# Nanobody substitutions against a Planktothrix DUF4327 protein

The target is a DUF4327 domain-containing protein from Planktothrix, possibly a single domain of it. The binder is a 123-residue nanobody, numbered sequentially rather than by an antibody scheme. Every structure and binding outcome here is computed, not measured.

Target sequence: MSQKVIHPMDKLQRQVDSLVKSDIIKPSDSLWKIALLYGDEWKYWKQELLEFGFSMQDPLSELLAVEAWDEDED

Starting nanobody: QVQLQESGGGLVQAGGSLRVSCAASGRTFDIYGIAWFRQAPGKEREFLAAMTRGGSTTYGDSVRGRFTISRDYAKNSVDLQLDGLRPEDTAVYYCAALVVLRSGGYVRLDDYWGQGTQVTVSS

This is the structural model for those sequences.
Amino acid sequence: MSQKVIHPMDKLQRQVDSLVKSDIIKPSDSLWKIALLYGDEWKYWKQELLEFGFSMQDPLSELLAVEAWDEDED
Amino acid sequence: QVQLQESGGGLVQAGGSLRVSCAASGRTFDIYGIAWFRQAPGKEREFLAAMTRGGSTTYGDSVRGRFTISRDYAKNSVDLQLDGLRPEDTAVYYCAALVVLRSGGYVRLDDYWGQGTQVTVSS
Repeated sequence: MSQKVIHPMDKLQRQVDSLVKSDIIKPSDSLWKIALLYGDEWKYWKQELLEFGFSMQDPLSELLAVEAWDEDED
Repeated sequence: QVQLQESGGGLVQAGGSLRVSCAASGRTFDIYGIAWFRQAPGKEREFLAAMTRGGSTTYGDSVRGRFTISRDYAKNSVDLQLDGLRPEDTAVYYCAALVVLRSGGYVRLDDYWGQGTQVTVSS
């Protein structure tokens, strides 16, 4: 029986997806809006986003399009 | 219902400093936070810094250590101190506000943008 560990970025992706589906923000909005919404917690997520090549100007749709957060493939 | 006015731009020599200000008016208590951007001709708008209502800050990588975001409560403004300016910092500097909009049973977050203030750094 295999056990999957949920990647931390999956949590962020789900939270952003929920905000988009509720029409609170739009998929065309940029990541900087998430930085403002998360406040102190953003320092936490920023490092992960940079490691995956994201920037504050990137649209949320690019974050939402990631199907797997697999860091093990070098 | 939120209006933003940038000020403080101008011409400065390399190595110099400027302070740009983003003054907000209207329904300002609905603002989640203020962000600063810049855009040079032919380039994409670049994130510089942001400050939340609670005072948390974040900075873009290219300007870390040189620019400082702060709040001026007397003027109800969010300022960006630009130190160590270089010719490549020449751009129009914009502020943006992320605002809560409430209508009936819906909550939405929208952004409002100022007109921009020109910063020109000569060598």

The target's site combines helical residues (W32, K33, A35, L36, L37, D40, W42, K46, L50) with loop residues (D23, I24, I25, D29, G39, M56, Q57). Each design is compared with the baseline, the best design so far, initially the starting nanobody.

## Design 1

Would swapping the baseline for the D111E variant improve our hit against the target?

Prediction: No, a setback. In CDR3, D111 lies against target W32 and K33 and forms a salt bridge with K33, close to the like-charged D29. Glutamate keeps the charge, yet the complex cannot be modelled reliably. Its extra length may misplace the carboxylate between these opposite charges.

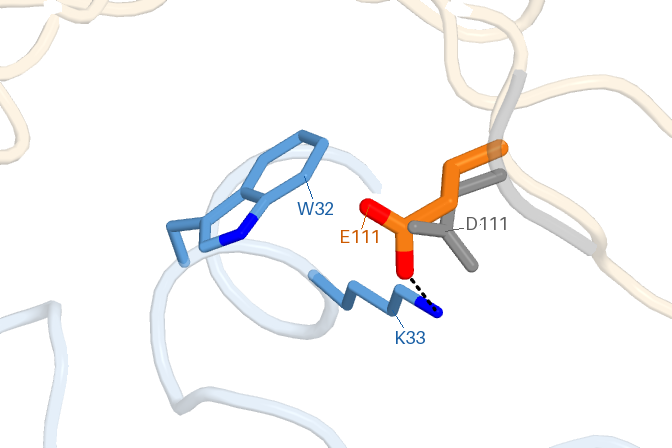
D111E beside target W32 and K33, with the old side chain gray, the new one orange and target residues blue. In every panel, a dashed line is a polar contact in that particular model; the description keeps to bonds found in a majority of the models.

## Design 2

Would T52L make a stronger or a weaker candidate for binding the target?

Prediction: Weaker, it seems. CDR2's T52 rests against target L36, and leucine leaves the binding arrangement uncertain. Although it suits a hydrophobic neighbor, it may be too large for the space.

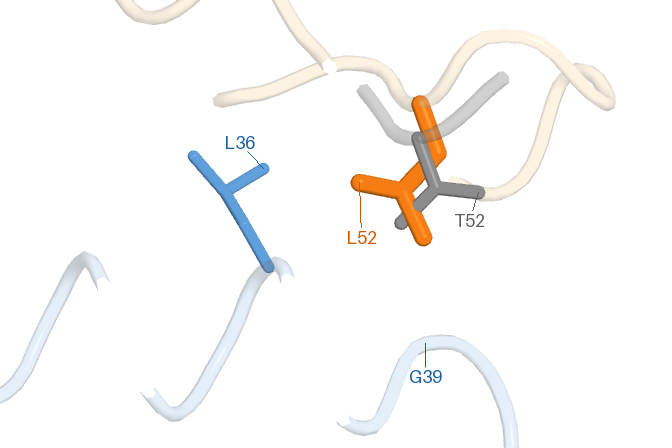
T52L with target L36 and G39.

## Design 3

Does T52S help or hurt?

Prediction: It helps, and T52S enters the baseline. Serine lacks threonine's methyl group and only grazes target L36 and G39. Lighter contact does not itself explain a gain, though a small side chain plausibly fits here.

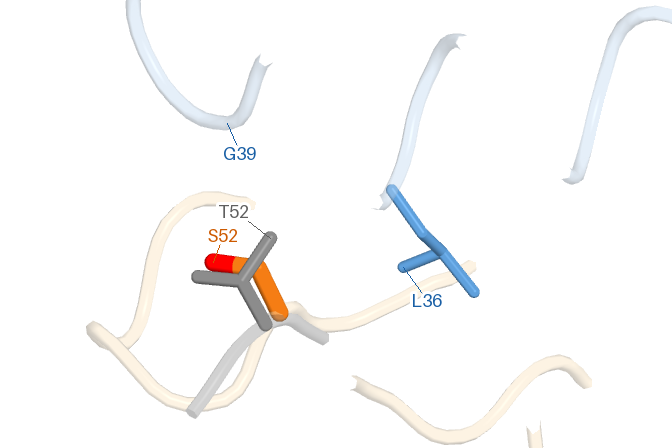
T52S with target L36 and G39.

## Design 4

What is the impact of Y32I on binding strength?

Prediction: Modelled binding strength increases, and Y32I is carried forward. This CDR1 position meets target L37 before and after; a compact aliphatic side chain may suit that leucine better than a phenolic ring. Elsewhere, binder T58 gains contact with target W42 but loses a hydrogen bond to K46.

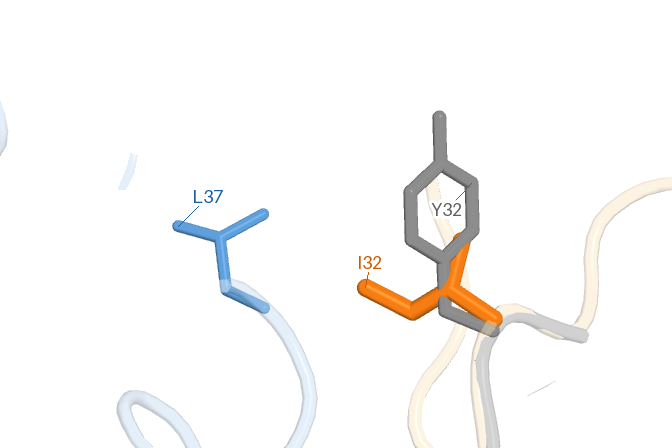
Y32I with target L37.

## Design 5

What is the binding outcome of I32F/R108K/D111L?

Prediction: A large reduction, with no dependable model of the complex. Phenylalanine returns a ring to the position facing target L37. In CDR3, lysine keeps a positive charge where R108 neighbors target K26, and leucine cannot preserve D111's salt bridge to K33. That loss is a plausible cause, but no substitution is tested alone.

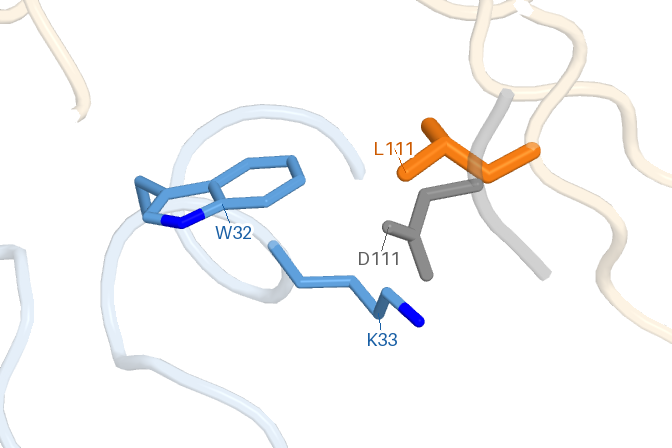
D111L with target W32 and K33.

## Design 6

Would replacing the baseline with S56Y/R108Q/L109R improve our hit?

Prediction: No, a major setback, and the binder's placement becomes unclear. CDR2's S56, which hydrogen-bonds to target D40, becomes bulky, while R108 loses its charge near target K26. CDR3's L109, which touches target L37 and bonds backbone to backbone with I24, becomes charged. Arginine probably suits that hydrophobic patch poorly, though the effects cannot be separated.

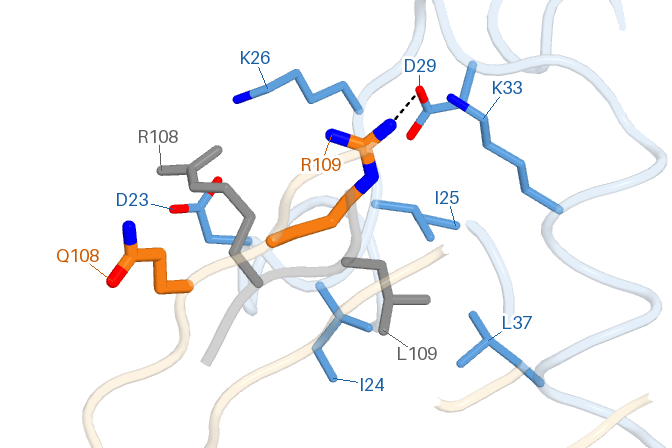
L109R and R108Q with target residues including I24, I25, K26 and L37.

## Design 7

Would A96N make a stronger or a weaker candidate?

Prediction: Much weaker, it seems. A96 in CDR3 just brushes target W32, and asparagine yields no trustworthy arrangement. A larger, polar side chain may crowd the tryptophan or bury an amide without bonding partners.

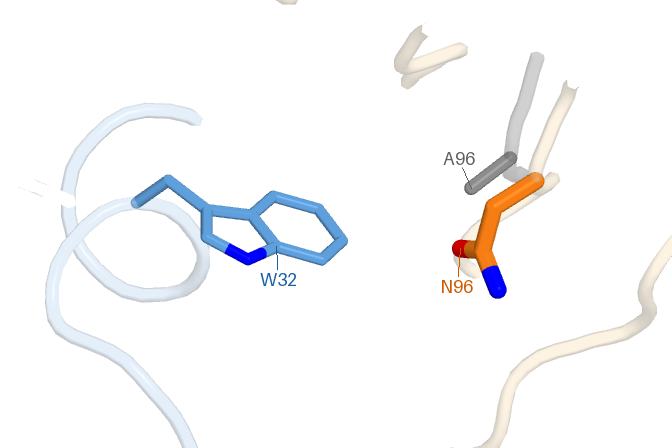
A96N with target W32.

## Design 8

Does S52T help or hurt?

Prediction: Neither, so S52 stays. Threonine restores closer contact with target L36, and binder T58 regains its hydrogen bond to K46. Serine's earlier advantage does not recur with I32 present, suggesting that it depends on context and that both small residues fit.

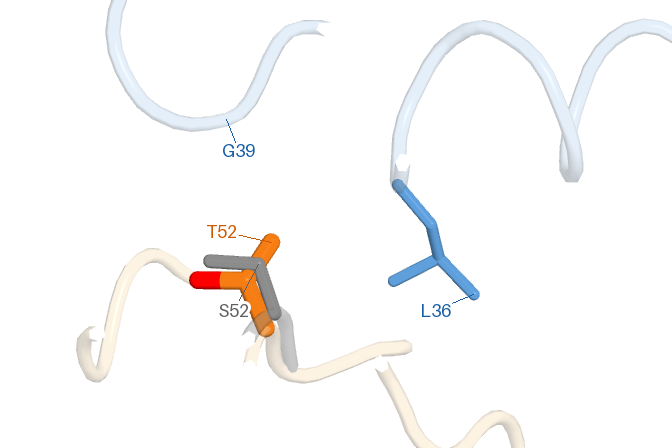
S52T with target L36 and G39.

## Design 9

How does T58S affect binding strength?

Prediction: Expected binding strength is essentially unaffected. CDR2's T58 leans on target W42 and K46, whereas serine only skims A35, W42 and M56. Binder S56 also trades a hydrogen bond to D40 for one to the G39 backbone. Threonine's methyl group appears dispensable.

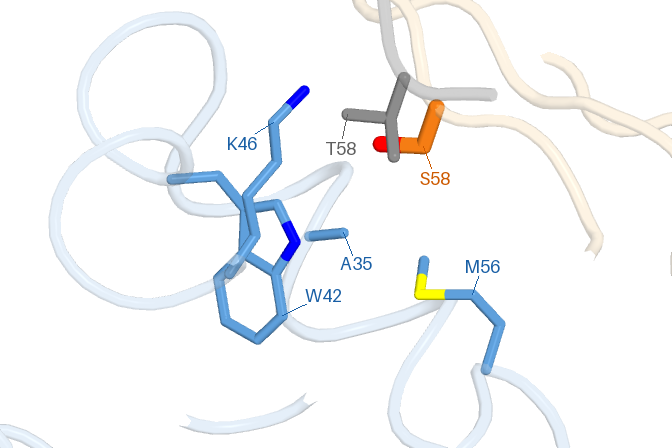
T58S with target A35, W42, K46 and M56.

## Design 10

What is the binding outcome of S56F?

Prediction: No meaningful shift. Phenylalanine gives up serine's hydrogen bonds to target D40, keeps contact with G39 and D40, and reaches W42. Binder T58 exchanges its W42 contact for a hydrogen bond to K46, and framework F47 loses a backbone bond to Q57. New aromatic contact may offset the losses.

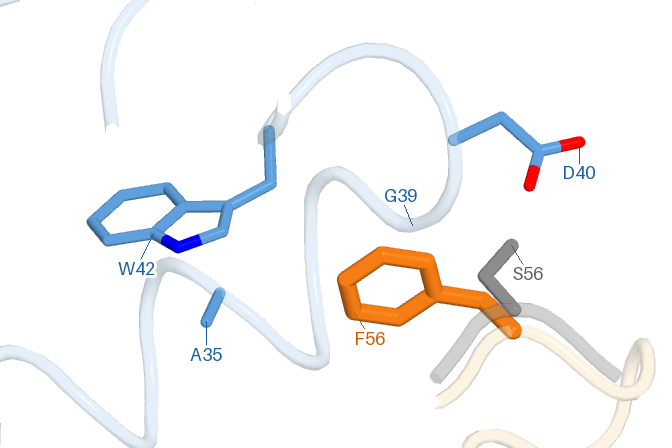
S56F with target A35, G39, D40 and W42.

## Design 11

Would swapping the baseline for Y106G improve our hit?

Prediction: No, it is a lateral change. Y106 in CDR3 makes only glancing contact with target D23, and glycine makes no lasting contact at all. The ring apparently contributes little.

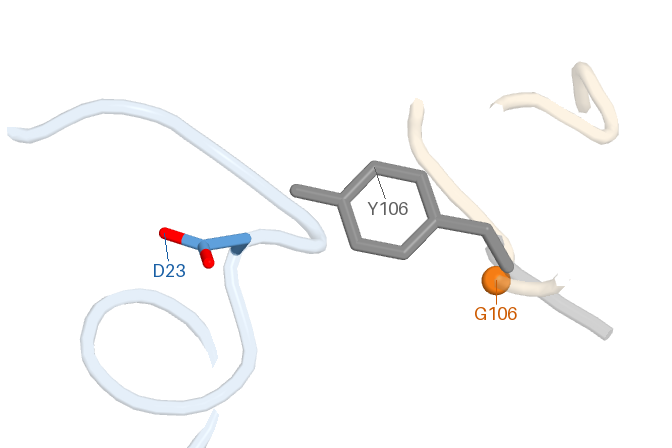
Y106G with target D23.

## Design 12

Would S52A make a stronger or a weaker candidate?

Prediction: Neither; it seems equivalent. Alanine sits against target L36, which serine only grazes. Binder S56 switches a hydrogen bond from D40 to the G39 backbone, and T58 loses contact with W42. Small size seems to matter more at position 52 than a hydroxyl.

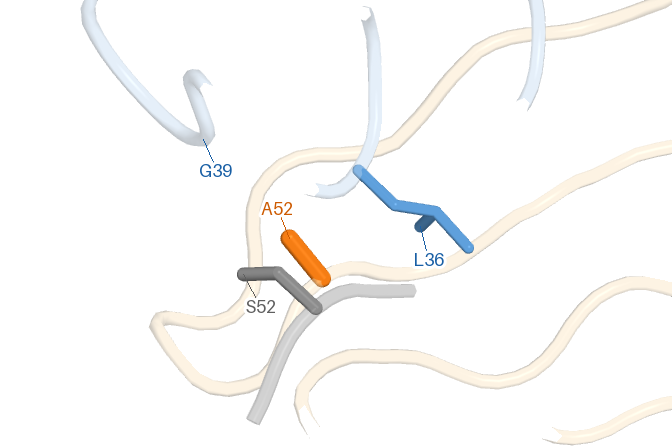
S52A with target L36 and G39.

## Design 13

Does G33Y help or hurt?

Prediction: It hurts badly. CDR1's G33 lightly touches target L36, and with tyrosine the complex is no longer modelled convincingly. The ring may obstruct the target helix or distort a loop that relies on glycine's flexibility.

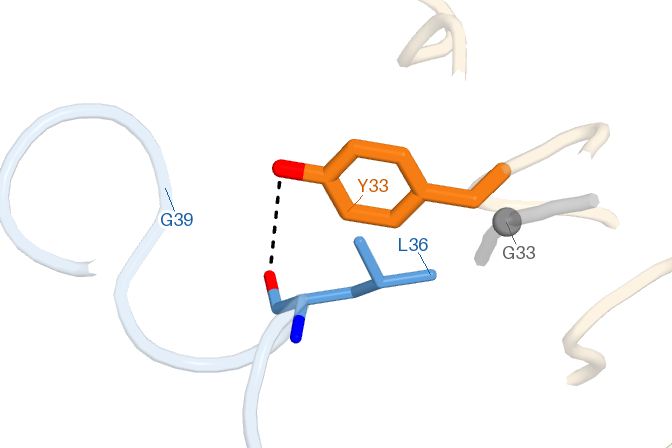
G33Y with target L36 and G39.

## Design 14

What impact does V107I have on binding strength?

Prediction: Computed binding strength stays about the same. Both side chains at this CDR3 position make only faint contact with target D23 and I24, so the added carbon probably buries little surface.

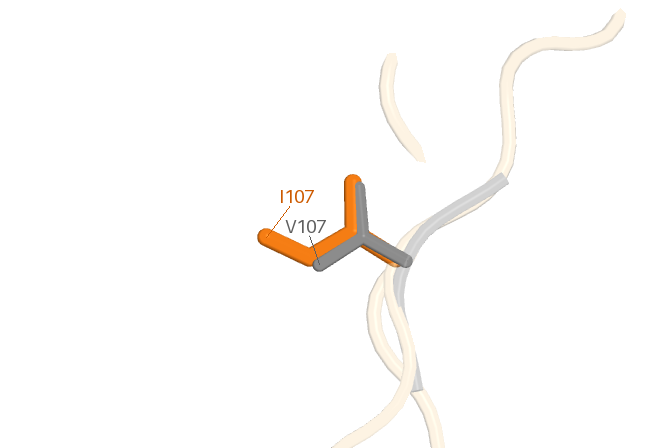
V107I, with no target residue close enough to be drawn.

## Design 15

What is the binding outcome of A35I/L98G/L109Y?

Prediction: A steep reduction, without a reliable bound structure. Isoleucine enlarges CDR1's A35, which abuts target W32. Glycine removes the CDR3 side chain covering target K33 and L36, and tyrosine replaces the leucine against L37. Crowding and lost hydrophobic contact are both plausible, but no single substitution can be blamed.

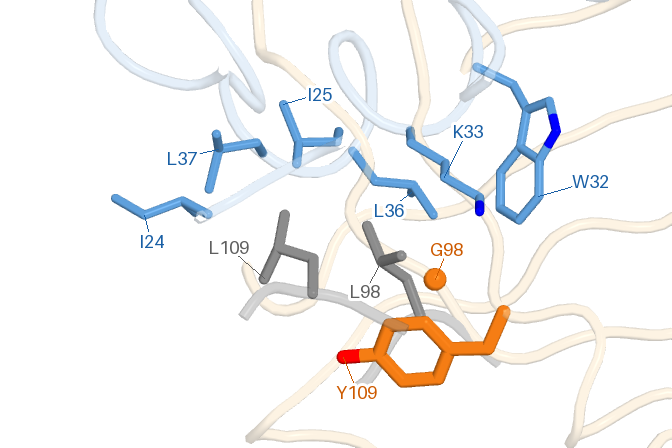
L109Y and L98G, laid onto the earlier design's pose, with target I24, I25, W32, K33, L36 and L37.

## Design 16

Would exchanging the baseline for V107L improve our hit?

Prediction: No, it is a sideways move. Leucine settles against target I24, where valine only brushes D23 and I24. The closer hydrophobic contact brings no clear benefit, consistent with a peripheral position.

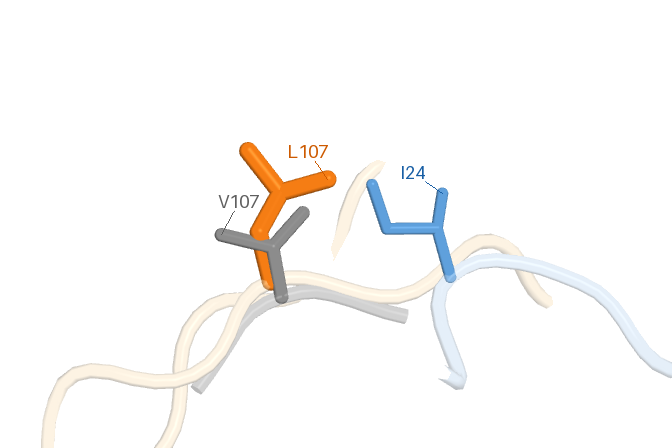
V107L with target I24.

## Design 17

Would S56Q make a stronger or a weaker candidate?

Prediction: Neither; the two seem comparable. Glutamine keeps contact with target G39 and D40 and a hydrogen bond to D40, but loses serine's bond to that residue's backbone. Binder T58 also loses contact with W42. Position 56 appears to accommodate varied sizes and chemistries.

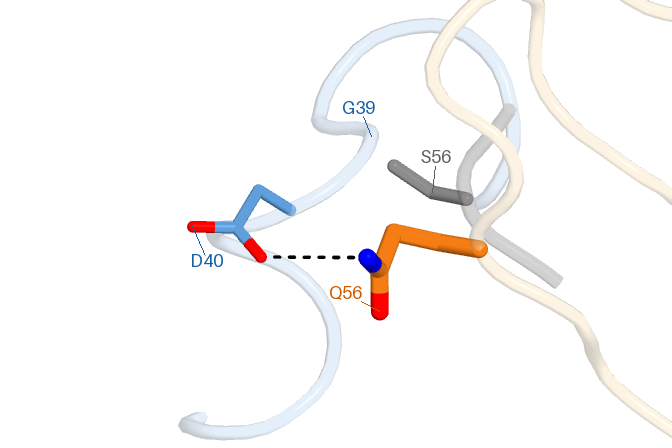
S56Q with target G39 and D40.

## Design 18

Does L109I help or hurt?

Prediction: Neither. Isoleucine preserves the backbone hydrogen bond with target I24 while its side-chain contact shifts from L37 to I24 and I25. Either aliphatic shape seems to suit this hydrophobic patch.

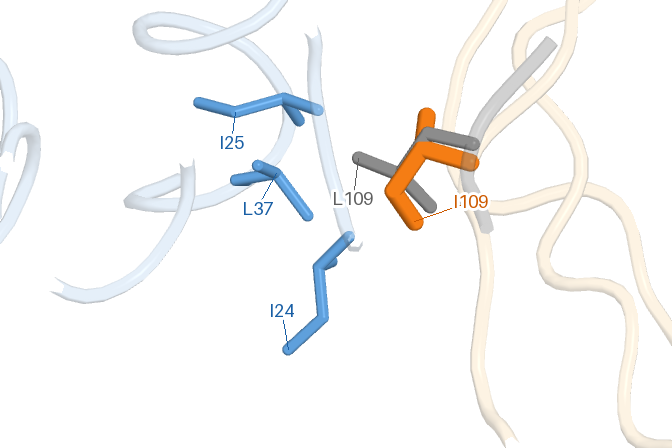
L109I with target I24, I25 and L37.

## Design 19

What is the impact of A50Q/S56N/T58Q on binding strength?

Prediction: Modelled binding strength increases, and all three CDR2 substitutions join the baseline. Q50 keeps alanine's contact with target L36 and adds a hydrogen bond to the W32 backbone. N56 stays against G39 and D40 and still bonds to D40, though no longer to its backbone. Q58 retains contact with W42 and K46, reaches M56 and hydrogen-bonds to K46. The longer amides may reach polar partners while covering nonpolar surface, but the gain belongs to the combination.

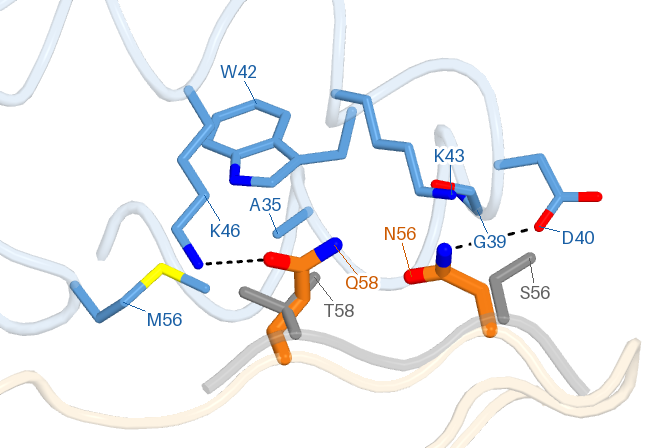
T58Q and S56N with target residues including G39, D40, W42, K46 and M56.

## The best design

Design 19 is the best overall, carrying Y32I/A50Q/T52S/S56N/T58Q. It is predicted to bind far better than the starting nanobody, with a confidently modelled interface.

Final nanobody: QVQLQESGGGLVQAGGSLRVSCAASGRTFDIIGIAWFRQAPGKEREFLAQMSRGGNTQYGDSVRGRFTISRDYAKNSVDLQLDGLRPEDTAVYYCAALVVLRSGGYVRLDDYWGQGTQVTVSS

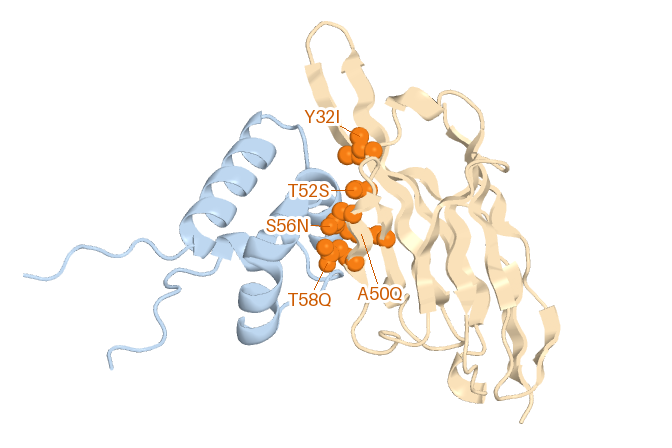
The whole final complex, with the target pale blue, the binder pale orange and side chains that differ from the start as orange spheres.

## What this target wants

The predictions favor hydrophobic coverage of the target's W32, L36 and L37. Binder A35, F37, F47 and D111 surround W32, L98 covers L36, and isoleucine outperforms tyrosine at binder position 32, opposite L37. Position 109 accepts leucine or isoleucine, with its backbone bonded to target I24.

Polar contacts complete the modelled interface. Aspartate is favored at binder position 111, paired with target K33, and the backbone bonds from framework R45 and F47 to target Q57 are present in the best design. In CDR2, Q50, N56 and Q58 are favored as a set, bonding to the target's W32 backbone, D40 and K46 respectively.

The predictions argue against enlarging binder G33 or A96, placing leucine at 52, where serine, threonine and alanine fit, or lengthening D111 to glutamate. Removing L98's side chain or putting arginine or tyrosine at 109 is suspect, though tested only in combinations. Binder positions 56, 106 and 107 tolerate the single substitutions tried, without a predicted gain.